Nanobody variants against a bacterial HicB-like antitoxin

The target is a bacterial protein containing a HicB-like antitoxin domain.

Target sequence: MAKQRKLHVLEYELAVKVNKDPSGGFVAKSLVWKDCYAQGDTIDEVTNEIASVAASLIELYKEEGLTIPLKEKKTSKAIFRIPVYTS

Starting nanobody, numbered sequentially along the chain: QLQLVETGGGLVKPGGSLRLSCVVSGFSIRLFFFAWVRQAPGKELEWVSSIQGSTGRTYYEDSVKGRFTISTDNAKNTLYLQMSSLKPEDTAVYYCARAPGPRTTEGSDHWGQGTQVTVSS

Computed backbone of the complex, before any changes:
Amino acid sequence: MAKQRKLHVLEYELAVKVNKDPSGGFVAKSLVWKDCYAQGDTIDEVTNEIASVAASLIELYKEEGLTIPLKEKKTSKAIFRIPVYTS
Amino acid sequence: QLQLVETGGGLVKPGGSLRLSCVVSGFSIRLFFFAWVRQAPGKELEWVSSIQGSTGRTYYEDSVKGRFTISTDNAKNTLYLQMSSLKPEDTAVYYCARAPGPRTTEGSDHWGQGTQVTVSS
């Protein structure tokens, strides 16, 4: 069954769908951003991977001057942006 | 204005090697998924290999694992398919394409014109 989640990646919200892959493991996809895709052996693994992919794509799109197809998250609090993408 | 141009095909004997190149222009290859796909005479298109430009993560169809390697050179905005241990059943026209995901060509919207690979004695 598909499971939808909302992740926080940099200043953006990333809506993802996580499915069990028929060949084993899990696939995570952005609902709106086709190139934002990941696979992993566990739900935690694929969730971390798609967040890392999204962070990379956001930086690339900014470098290229392209519009990021995500909504900025409403929180303005800089309490902590999780640097999970650096590990 | 994404454009893809394949080169490197040719005639090779069984057991031989070839390296295909796909020069990409218009956009950085780091932005997209790309795939190599092939079409043998009288057959439907077959996905061969994919690379996620943003991460370098690679994917392979089972029959080519261990024999083919997909890679990129970001400085030249080029992706490659290194083919080794070639078999007659690898004979096909090979295309590079912007892919909608790692194991499918369905919904791909940009393709090269293809390069012929012929594996024959």
């Amino acid at each position: 069954m598909a499971k939808q989640r909302k992740l926080h990646v940099l200043e953006y919200e990333l809506a993802v769908k996580v499915n069990k892959d028929p060949s084993g493991g899990f696939v995570a996809k952005s609902l709106v951003w086709k190139d934002c895709y990941a696979q992993g052996d566990t739900i935690d693994e694929v969730t971390n991977e798609i967040a890392s992919v999204a962070a990379s794509l956001i930086e690339l799109y900014k470098e290229e001057g392209l519009t990021i197809p995500l909504k900025e998250k409403k929180t303005s609090k800089a309490i902590f942006r999780i640097p999970v993408y650096t590990s | 204005q994404l454009q893809l141009v394949e080169t490197g095909g040719g005639l090779v004997k069984p057991g031989g090697s070839l390296r295909l190149s796909c020069v990409v222009s218009g956009f950085s290859i780091r932005l997209f998924f790309f795939a190599w796909v092939r079409q043998a005479p009288g057959k439907e298109l077959e996905w061969v290999s994919s690379i996620q430009g943003s991460t370098g993560r690679t994917y392979y169809e089972d029959s080519v694992k261990g024999r083919f390697t997909i890679s990129t050179d970001n400085a030249k905005n080029t992706l490659y398919l290194q083919m080794s241990s070639l078999k007659p059943e690898d004979t096909a026209v090979y295309y590079c394409a912007r892919a909608p995901g790692p194991r499918t060509t369905e919904g791909s919207d940009h393709w090269g014109q293809g390069t012929q690979v012929t594996v024959s004695s």

All structures and binding effects described here are computed rather than measured.

Our model suggests that the first pair of mutations, F33M and Q52L, hinders recognition of the target. In the starting binder, F33 in CDR1 lies against target Y37 and makes a backbone hydrogen bond to target D35. Binder Q52, in CDR2, hydrogen bonds to the backbone of both residues and touches target V53. A leucine side chain cannot make such bonds, which may contribute, but the variant has no reliable bound structure to inspect.

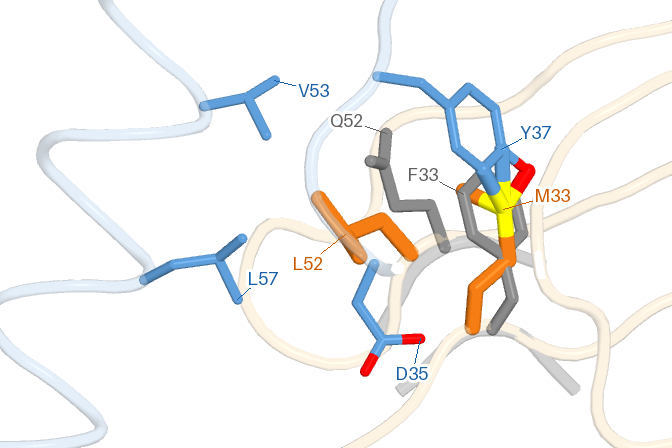
F33M and Q52L near target D35, Y37, V53 and L57, with old side chains gray, new ones orange and target residues blue. Here and below, any dashes link polar atoms that lie close in one sampled model; a bond that most other predictions lack is treated as absent in the text.

R57S, also made on the starting design, renders the binder less sticky in the prediction. This CDR2 arginine only grazes target Q39 and E49, yet with serine the binder cannot be placed confidently. Losing a long, positive side chain near a target glutamate is a plausible cause.

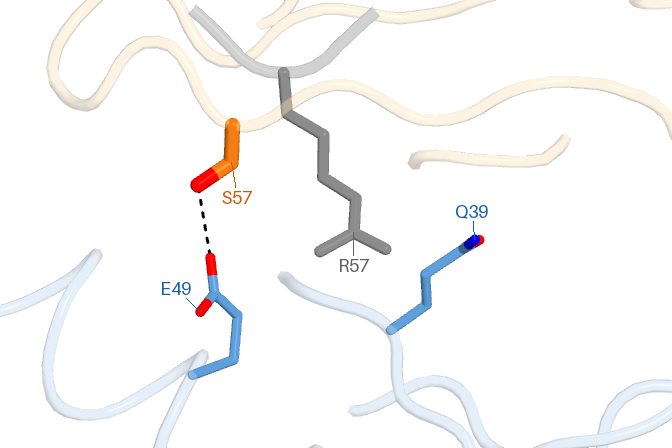
R57S beside target Q39 and E49.

Under R30N and L31K, predicted affinity moves downward. In the binder's CDR1, R30 rests on target L60 and forms a salt bridge with target E63, while L31 sits against target L60, Y61 and L66. The new binding mode is uncertain. A charged lysine probably suits that hydrophobic patch poorly, and asparagine cannot keep the salt bridge, so either could be responsible.

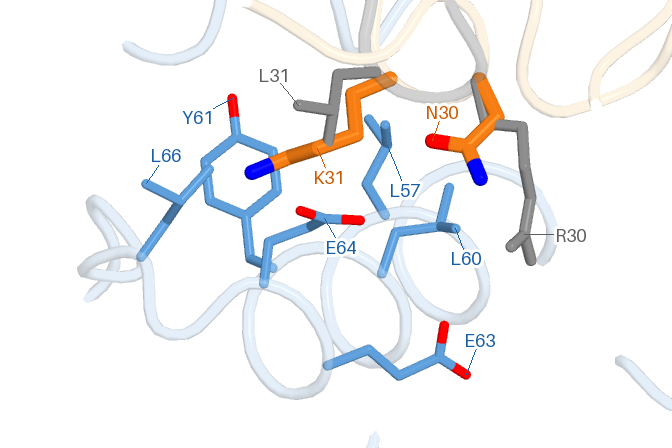
R30N and L31K, overlaid on the earlier pose, with target L57, L60, Y61, E63, E64 and L66.

In a word, the prediction for L31F is worse. Phenylalanine keeps this binder position hydrophobic, but no dependable pose results. The patch formed by target L60, Y61 and L66 may therefore select for shape as well, fitting a branched leucine better than a larger, flat ring.

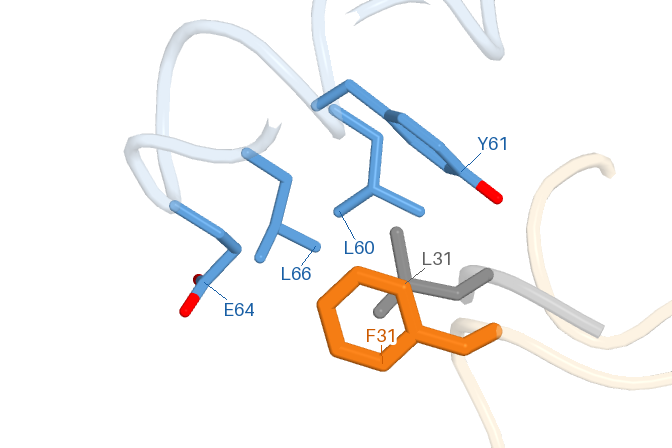
L31F among target L60, Y61, E64 and L66.

After F33A and S108L, the binder is expected to gain affinity over the start. Binder A33 keeps the backbone hydrogen bond to target D35 and now packs against it as well as target Y37. Elsewhere, binder L31 gains a backbone hydrogen bond to target Y61, and binder R98 and R103 meet target K34 and D21, respectively, although the salt bridge to target E63 is lost. A smaller residue 33 may let the surfaces settle closer. Binder position 108, in CDR3, has no lasting contact before or after, but an indirect contribution remains possible. Both mutations are carried forward.

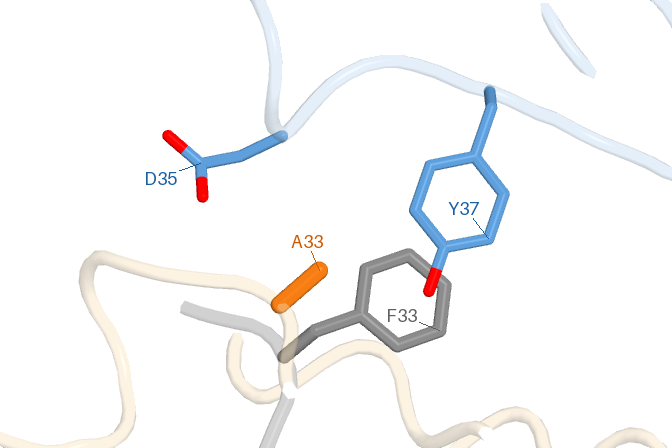
F33A beside target D35 and Y37.

Binding is next computed for G101I, which hurts it relative to the best design so far. In CDR3, the glycine only brushes target Y37, and isoleucine only brushes target K29 and K34. Binder R103 picks up target Q39, but backbone hydrogen bonds from binder L31 to target Y61 and binder G107 to target K34 disappear. The added bulk seems to shift the binder while providing little packing of its own.

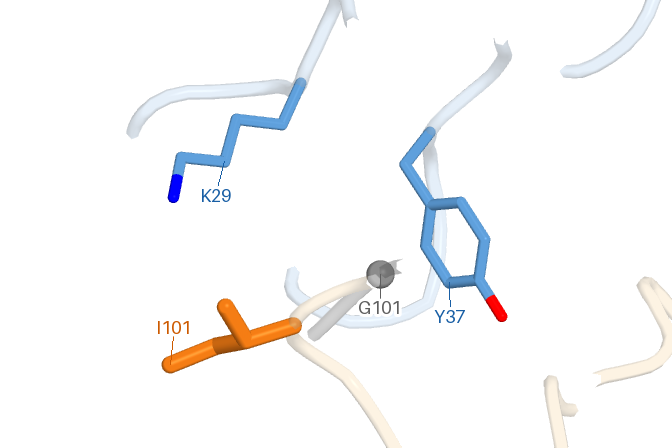
G101I with target K29 and Y37.

Our model suggests that G101R greatly hinders recognition. No trustworthy complex emerges, so there are no new contacts to read. With isoleucine and arginine both unfavorable, this CDR3 position may need glycine's small size or backbone freedom.

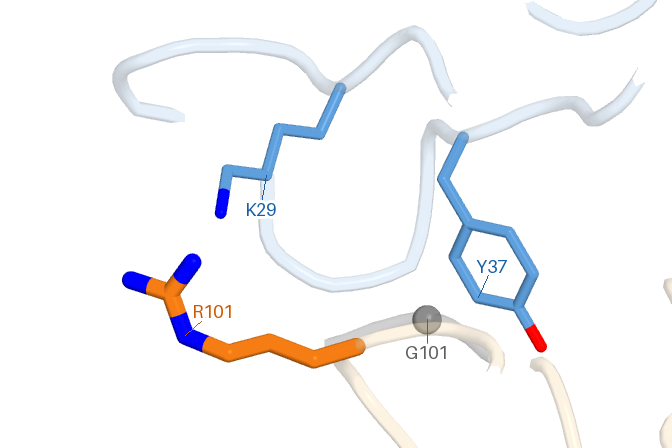
G101R with target K29 and Y37.

A99S and P100W, also in CDR3, leave the modelled binder less sticky. Binder residue 99 stays at the fringe of the interface, and tryptophan leans on target K34 as proline does. Binder Q52 even regains a hydrogen bond to the backbone of target Y37, so the contacts do not explain the decline.

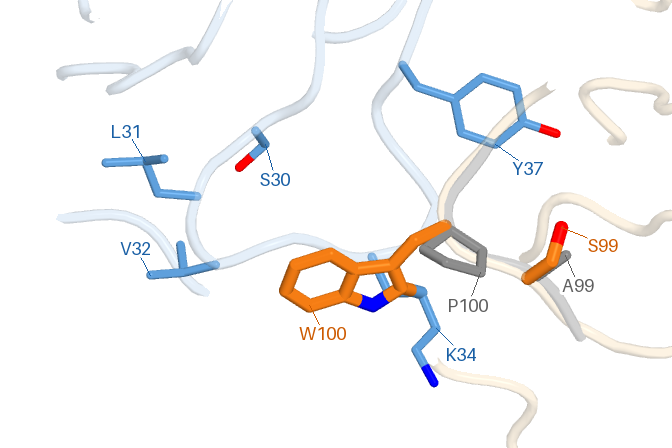
A99S and P100W near target S30, L31, V32, K34 and Y37.

Under F32Y and Q52Y, predicted affinity falls steeply. Beforehand, binder F32 packs against target D35 and binder Q52 hydrogen bonds to that residue's backbone; afterward, the pose is unresolved. A bulky tyrosine may be unable to reproduce glutamine's bonding geometry, though the extra hydroxyl at position 32 could also matter.

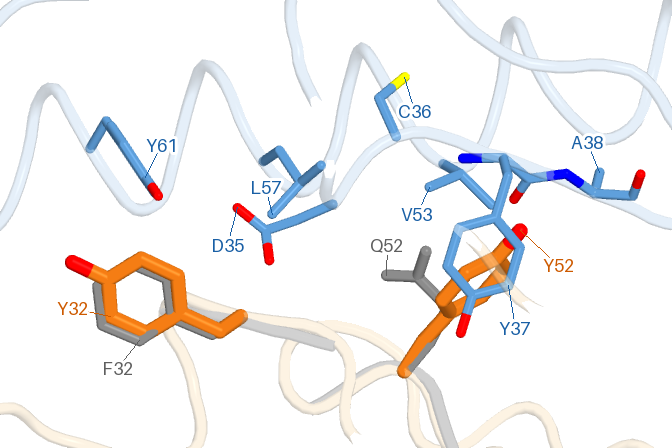
F32Y and Q52Y, overlaid on the earlier pose, with target D35, C36, Y37, A38, V53, L57 and Y61.

For R57H with Y59P, both in CDR2, the computed verdict is better. Histidine trades arginine's salt bridge with target E49 for a hydrogen bond, packs against target Y37, A38 and E49, and makes a backbone hydrogen bond to that Y37. Proline keeps tyrosine's contacts with target Y37 and Q39. Farther away, binder D62 and P102 gain hydrogen bonds to target S23 and K29, respectively, and binder R103 reaches target P22, while binder S54 loses its packing against target L57. This design alone cannot apportion the credit, and both mutations join the best design so far.

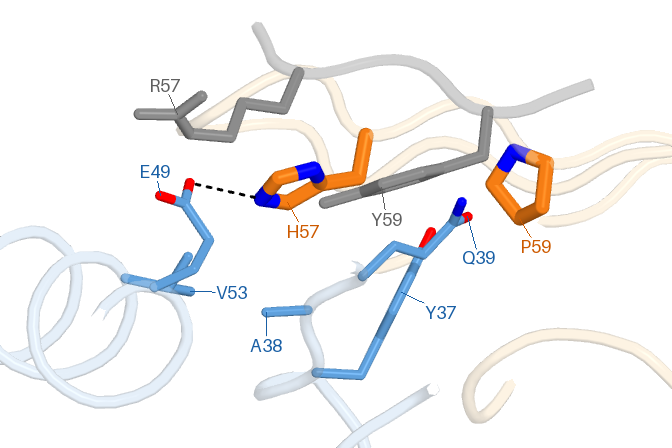
R57H and Y59P with target Y37, A38, Q39, E49 and V53.

After P100E and R103N in CDR3, a large loss in affinity is expected. Binder R103 forms a salt bridge with target D21, lies against target P22 and hydrogen bonds to target S23. The shorter, neutral asparagine manages only a hydrogen bond to that aspartate. Binder E100 still contacts target K34, but hydrogen bonds from binder L31, D62 and P102 vanish. Losing arginine's reach and charge is a likely factor, though proline's rigidity goes at the same time.

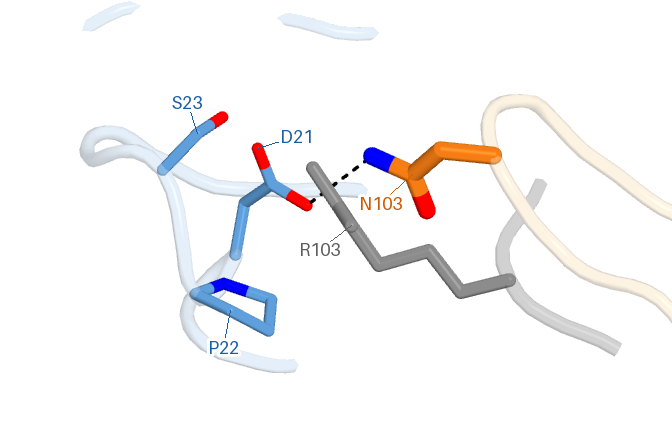
R103N beside target D21, P22 and S23.

Binding is modelled for I51V with T104Q, and the pair hurts it. Before and after, binder residue 51 in CDR2 only skims target Y37, and binder residue 104 in CDR3 only skims target K29. These contacts offer no explanation.

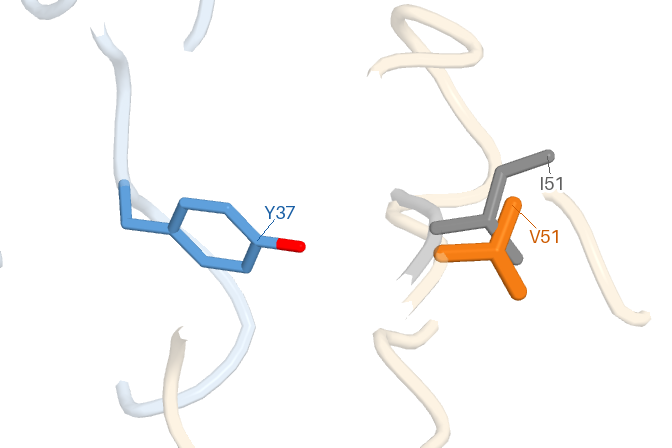
I51V beside target Y37.

Our model suggests that R98S with G101S severely impairs recognition. Binder R98, in CDR3, lies along target K34 and forms a salt bridge with target D35, and the variant has no credible placement. It is tempting to blame the missing charge, but the pair also removes the glycine whose replacement is unfavorable on its own in G101I and G101R.

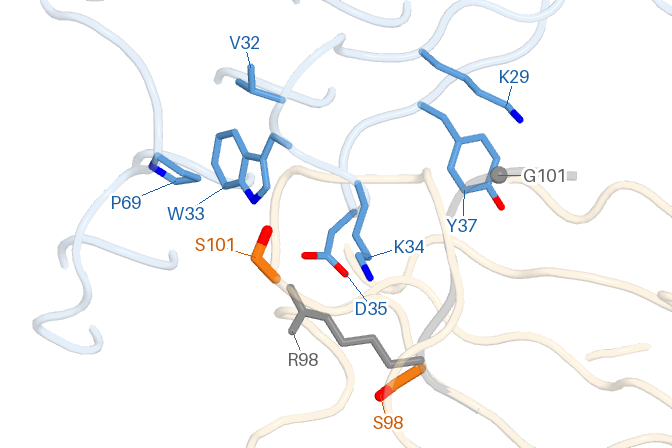
R98S and G101S, overlaid on the earlier pose, with target K29, V32, W33, K34, D35, Y37 and P69.

F32H and P102D are predicted to make the binder far less sticky. Histidine stays against target D35 and adds a hydrogen bond to it. In CDR3, proline covers target V27, K29 and Y37, with a backbone hydrogen bond to the lysine, whereas aspartate packs and hydrogen bonds only with the tyrosine. Other contacts reshuffle: binder R30 pairs with target E64, while binder L31 loses its bond to target Y61. The new polar contacts apparently fail to repay the lost packing, or the cost of putting a charge on a partly nonpolar surface.

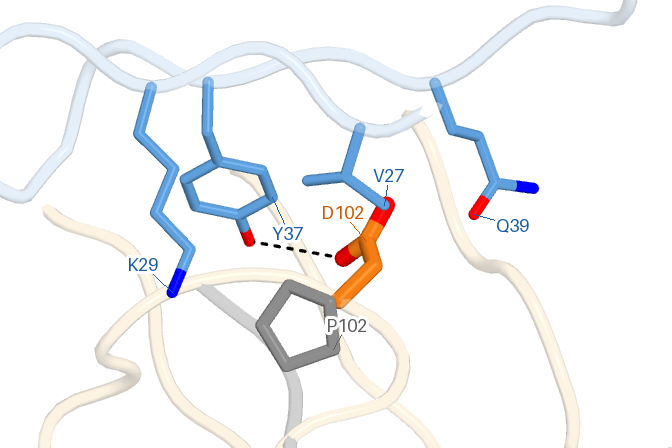
P102D with target V27, K29, Y37 and Q39.

Under Q52L and H57R, computed affinity drops sharply. In the best design so far, binder Q52 bonds to the backbone of target D35, binder H57 bonds to target E49, and both touch target Y37. The variant's pose is unreliable. As in the first design, leucine has no polar group to offer the target backbone, which may be the difficulty.

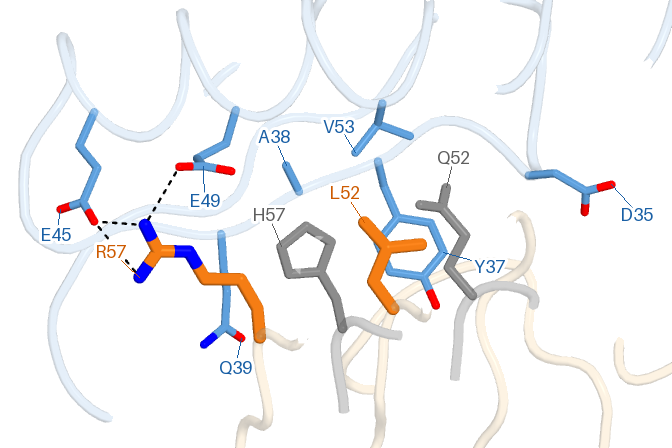
Q52L and H57R with target D35, Y37, A38, Q39, E45, E49 and V53.

Summed up in a word, the predicted effect of T104S is neutral. Threonine at this CDR3 position hardly reaches target K29, while serine hydrogen bonds to it. Such a bond may earn little because water can satisfy the same groups. The mutation is not kept.

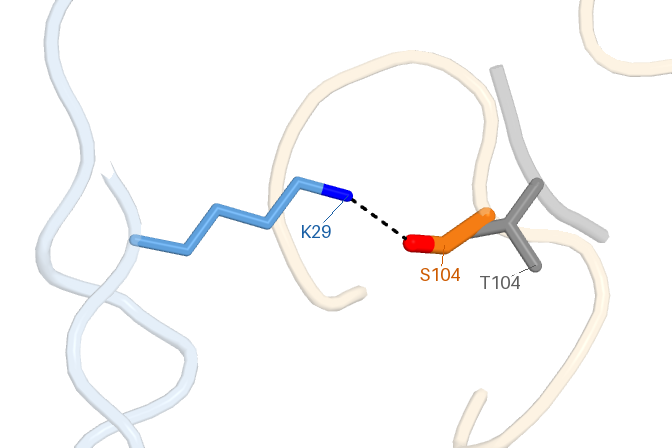
T104S beside target K29.

After S54Y and R98E, expected affinity is roughly level with the best design so far. Binder S54 in CDR2 makes only glancing contacts, whereas tyrosine packs against target V53 and S56 and hydrogen bonds to the latter. Binder E98 replaces the salt bridge to target D35 with a close approach of negative charges. A gain at one site may offset a penalty at the other, or the salt bridge may matter less than it appears. Neither mutation is carried forward.

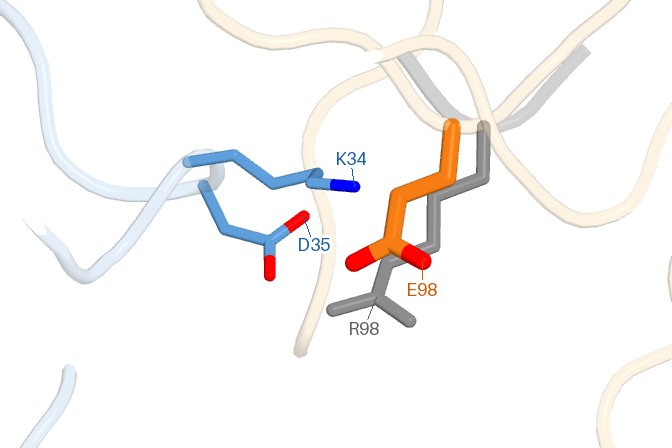
R98E beside target K34 and D35.

Binding is computed for R30V with I51F, and it suffers badly. Binder R30 rests on target L60 and binder I51 lightly touches target Y37, but the variant cannot be positioned with confidence. Valine may lack the necessary reach, or phenylalanine may crowd the base of CDR2.

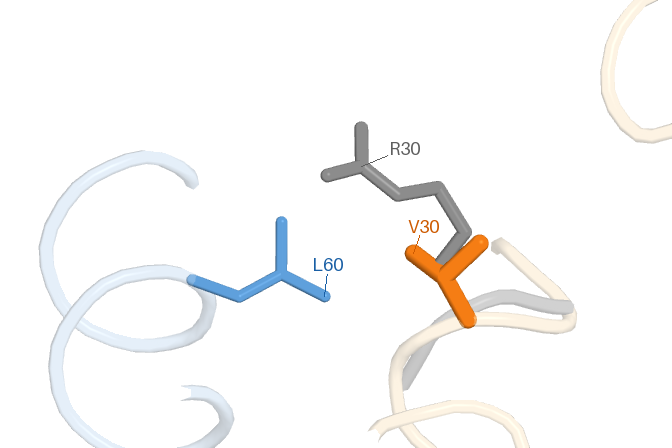
R30V, overlaid on the earlier pose, with target L60.

Our model suggests that H57R alone enhances recognition. Arginine gives up histidine's contacts with target Y37, A38 and E49, lying instead along target Q39 and G40 and forming salt bridges with target D41 and E45. Binder T55 now hydrogen bonds to target E49, binder S54 takes over its packing against target V53, and binder K65 bonds to target S23. With proline at binder position 59, arginine seems better placed to reach the acidic residues. The mutation is kept.

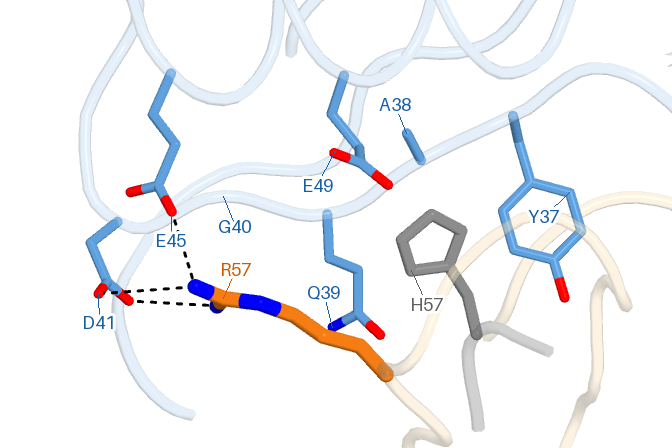
H57R with target Y37, A38, Q39, G40, D41, E45 and E49.

This design is the best overall, and is predicted to bind far better than the start. Because position 57 returns to arginine, its net mutations are F33A, Y59P and S108L. It also clarifies two earlier pairs. It differs from the F33A and S108L design only by Y59P, so that proline is favorable in its own right. It differs from the Q52L and H57R design only at position 52, which assigns that large predicted loss to Q52L.

Final sequence: QLQLVETGGGLVKPGGSLRLSCVVSGFSIRLFAFAWVRQAPGKELEWVSSIQGSTGRTPYEDSVKGRFTISTDNAKNTLYLQMSSLKPEDTAVYYCARAPGPRTTEGLDHWGQGTQVTVSS

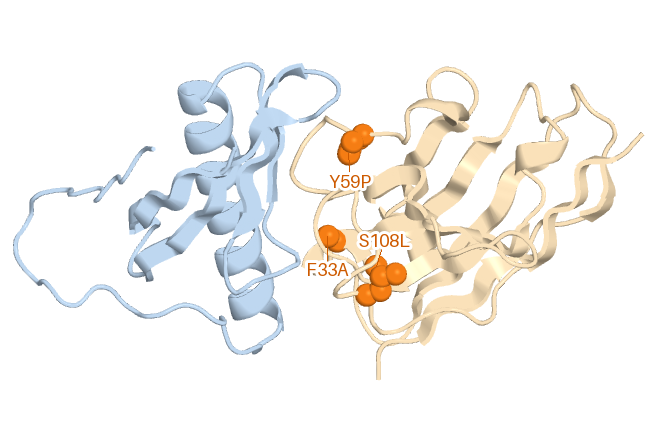
The whole final complex, with the target pale blue, the binder pale orange and side chains that differ from the start as orange spheres.

The predictions favor a binder that fits closely around target D35 and Y37, with a small alanine at binder position 33 and a glutamine at 52 to hydrogen bond to the target backbone. Around this center, they favor leucine at binder position 31 for the hydrophobic patch of target L60, Y61 and L66, and proline at 59 against target Q39. Arginine at binder position 57 suits acidic target D41 and E45. Support for binder P102 against target V27 and Y37, and for binder R103 against target D21, comes from paired mutations, as does that for A33. Binder R98 complements target D35, but appears replaceable when S54Y accompanies the change.

The predictions disfavor replacing binder Q52 with leucine, L31 with phenylalanine, or G101 with a bulky residue. Less certainly, they argue against a charge at binder position 31 or 102 and a short, neutral residue at 103. Across these designs, they favor preserving close fit and backbone hydrogen bonds over simply adding polar contacts.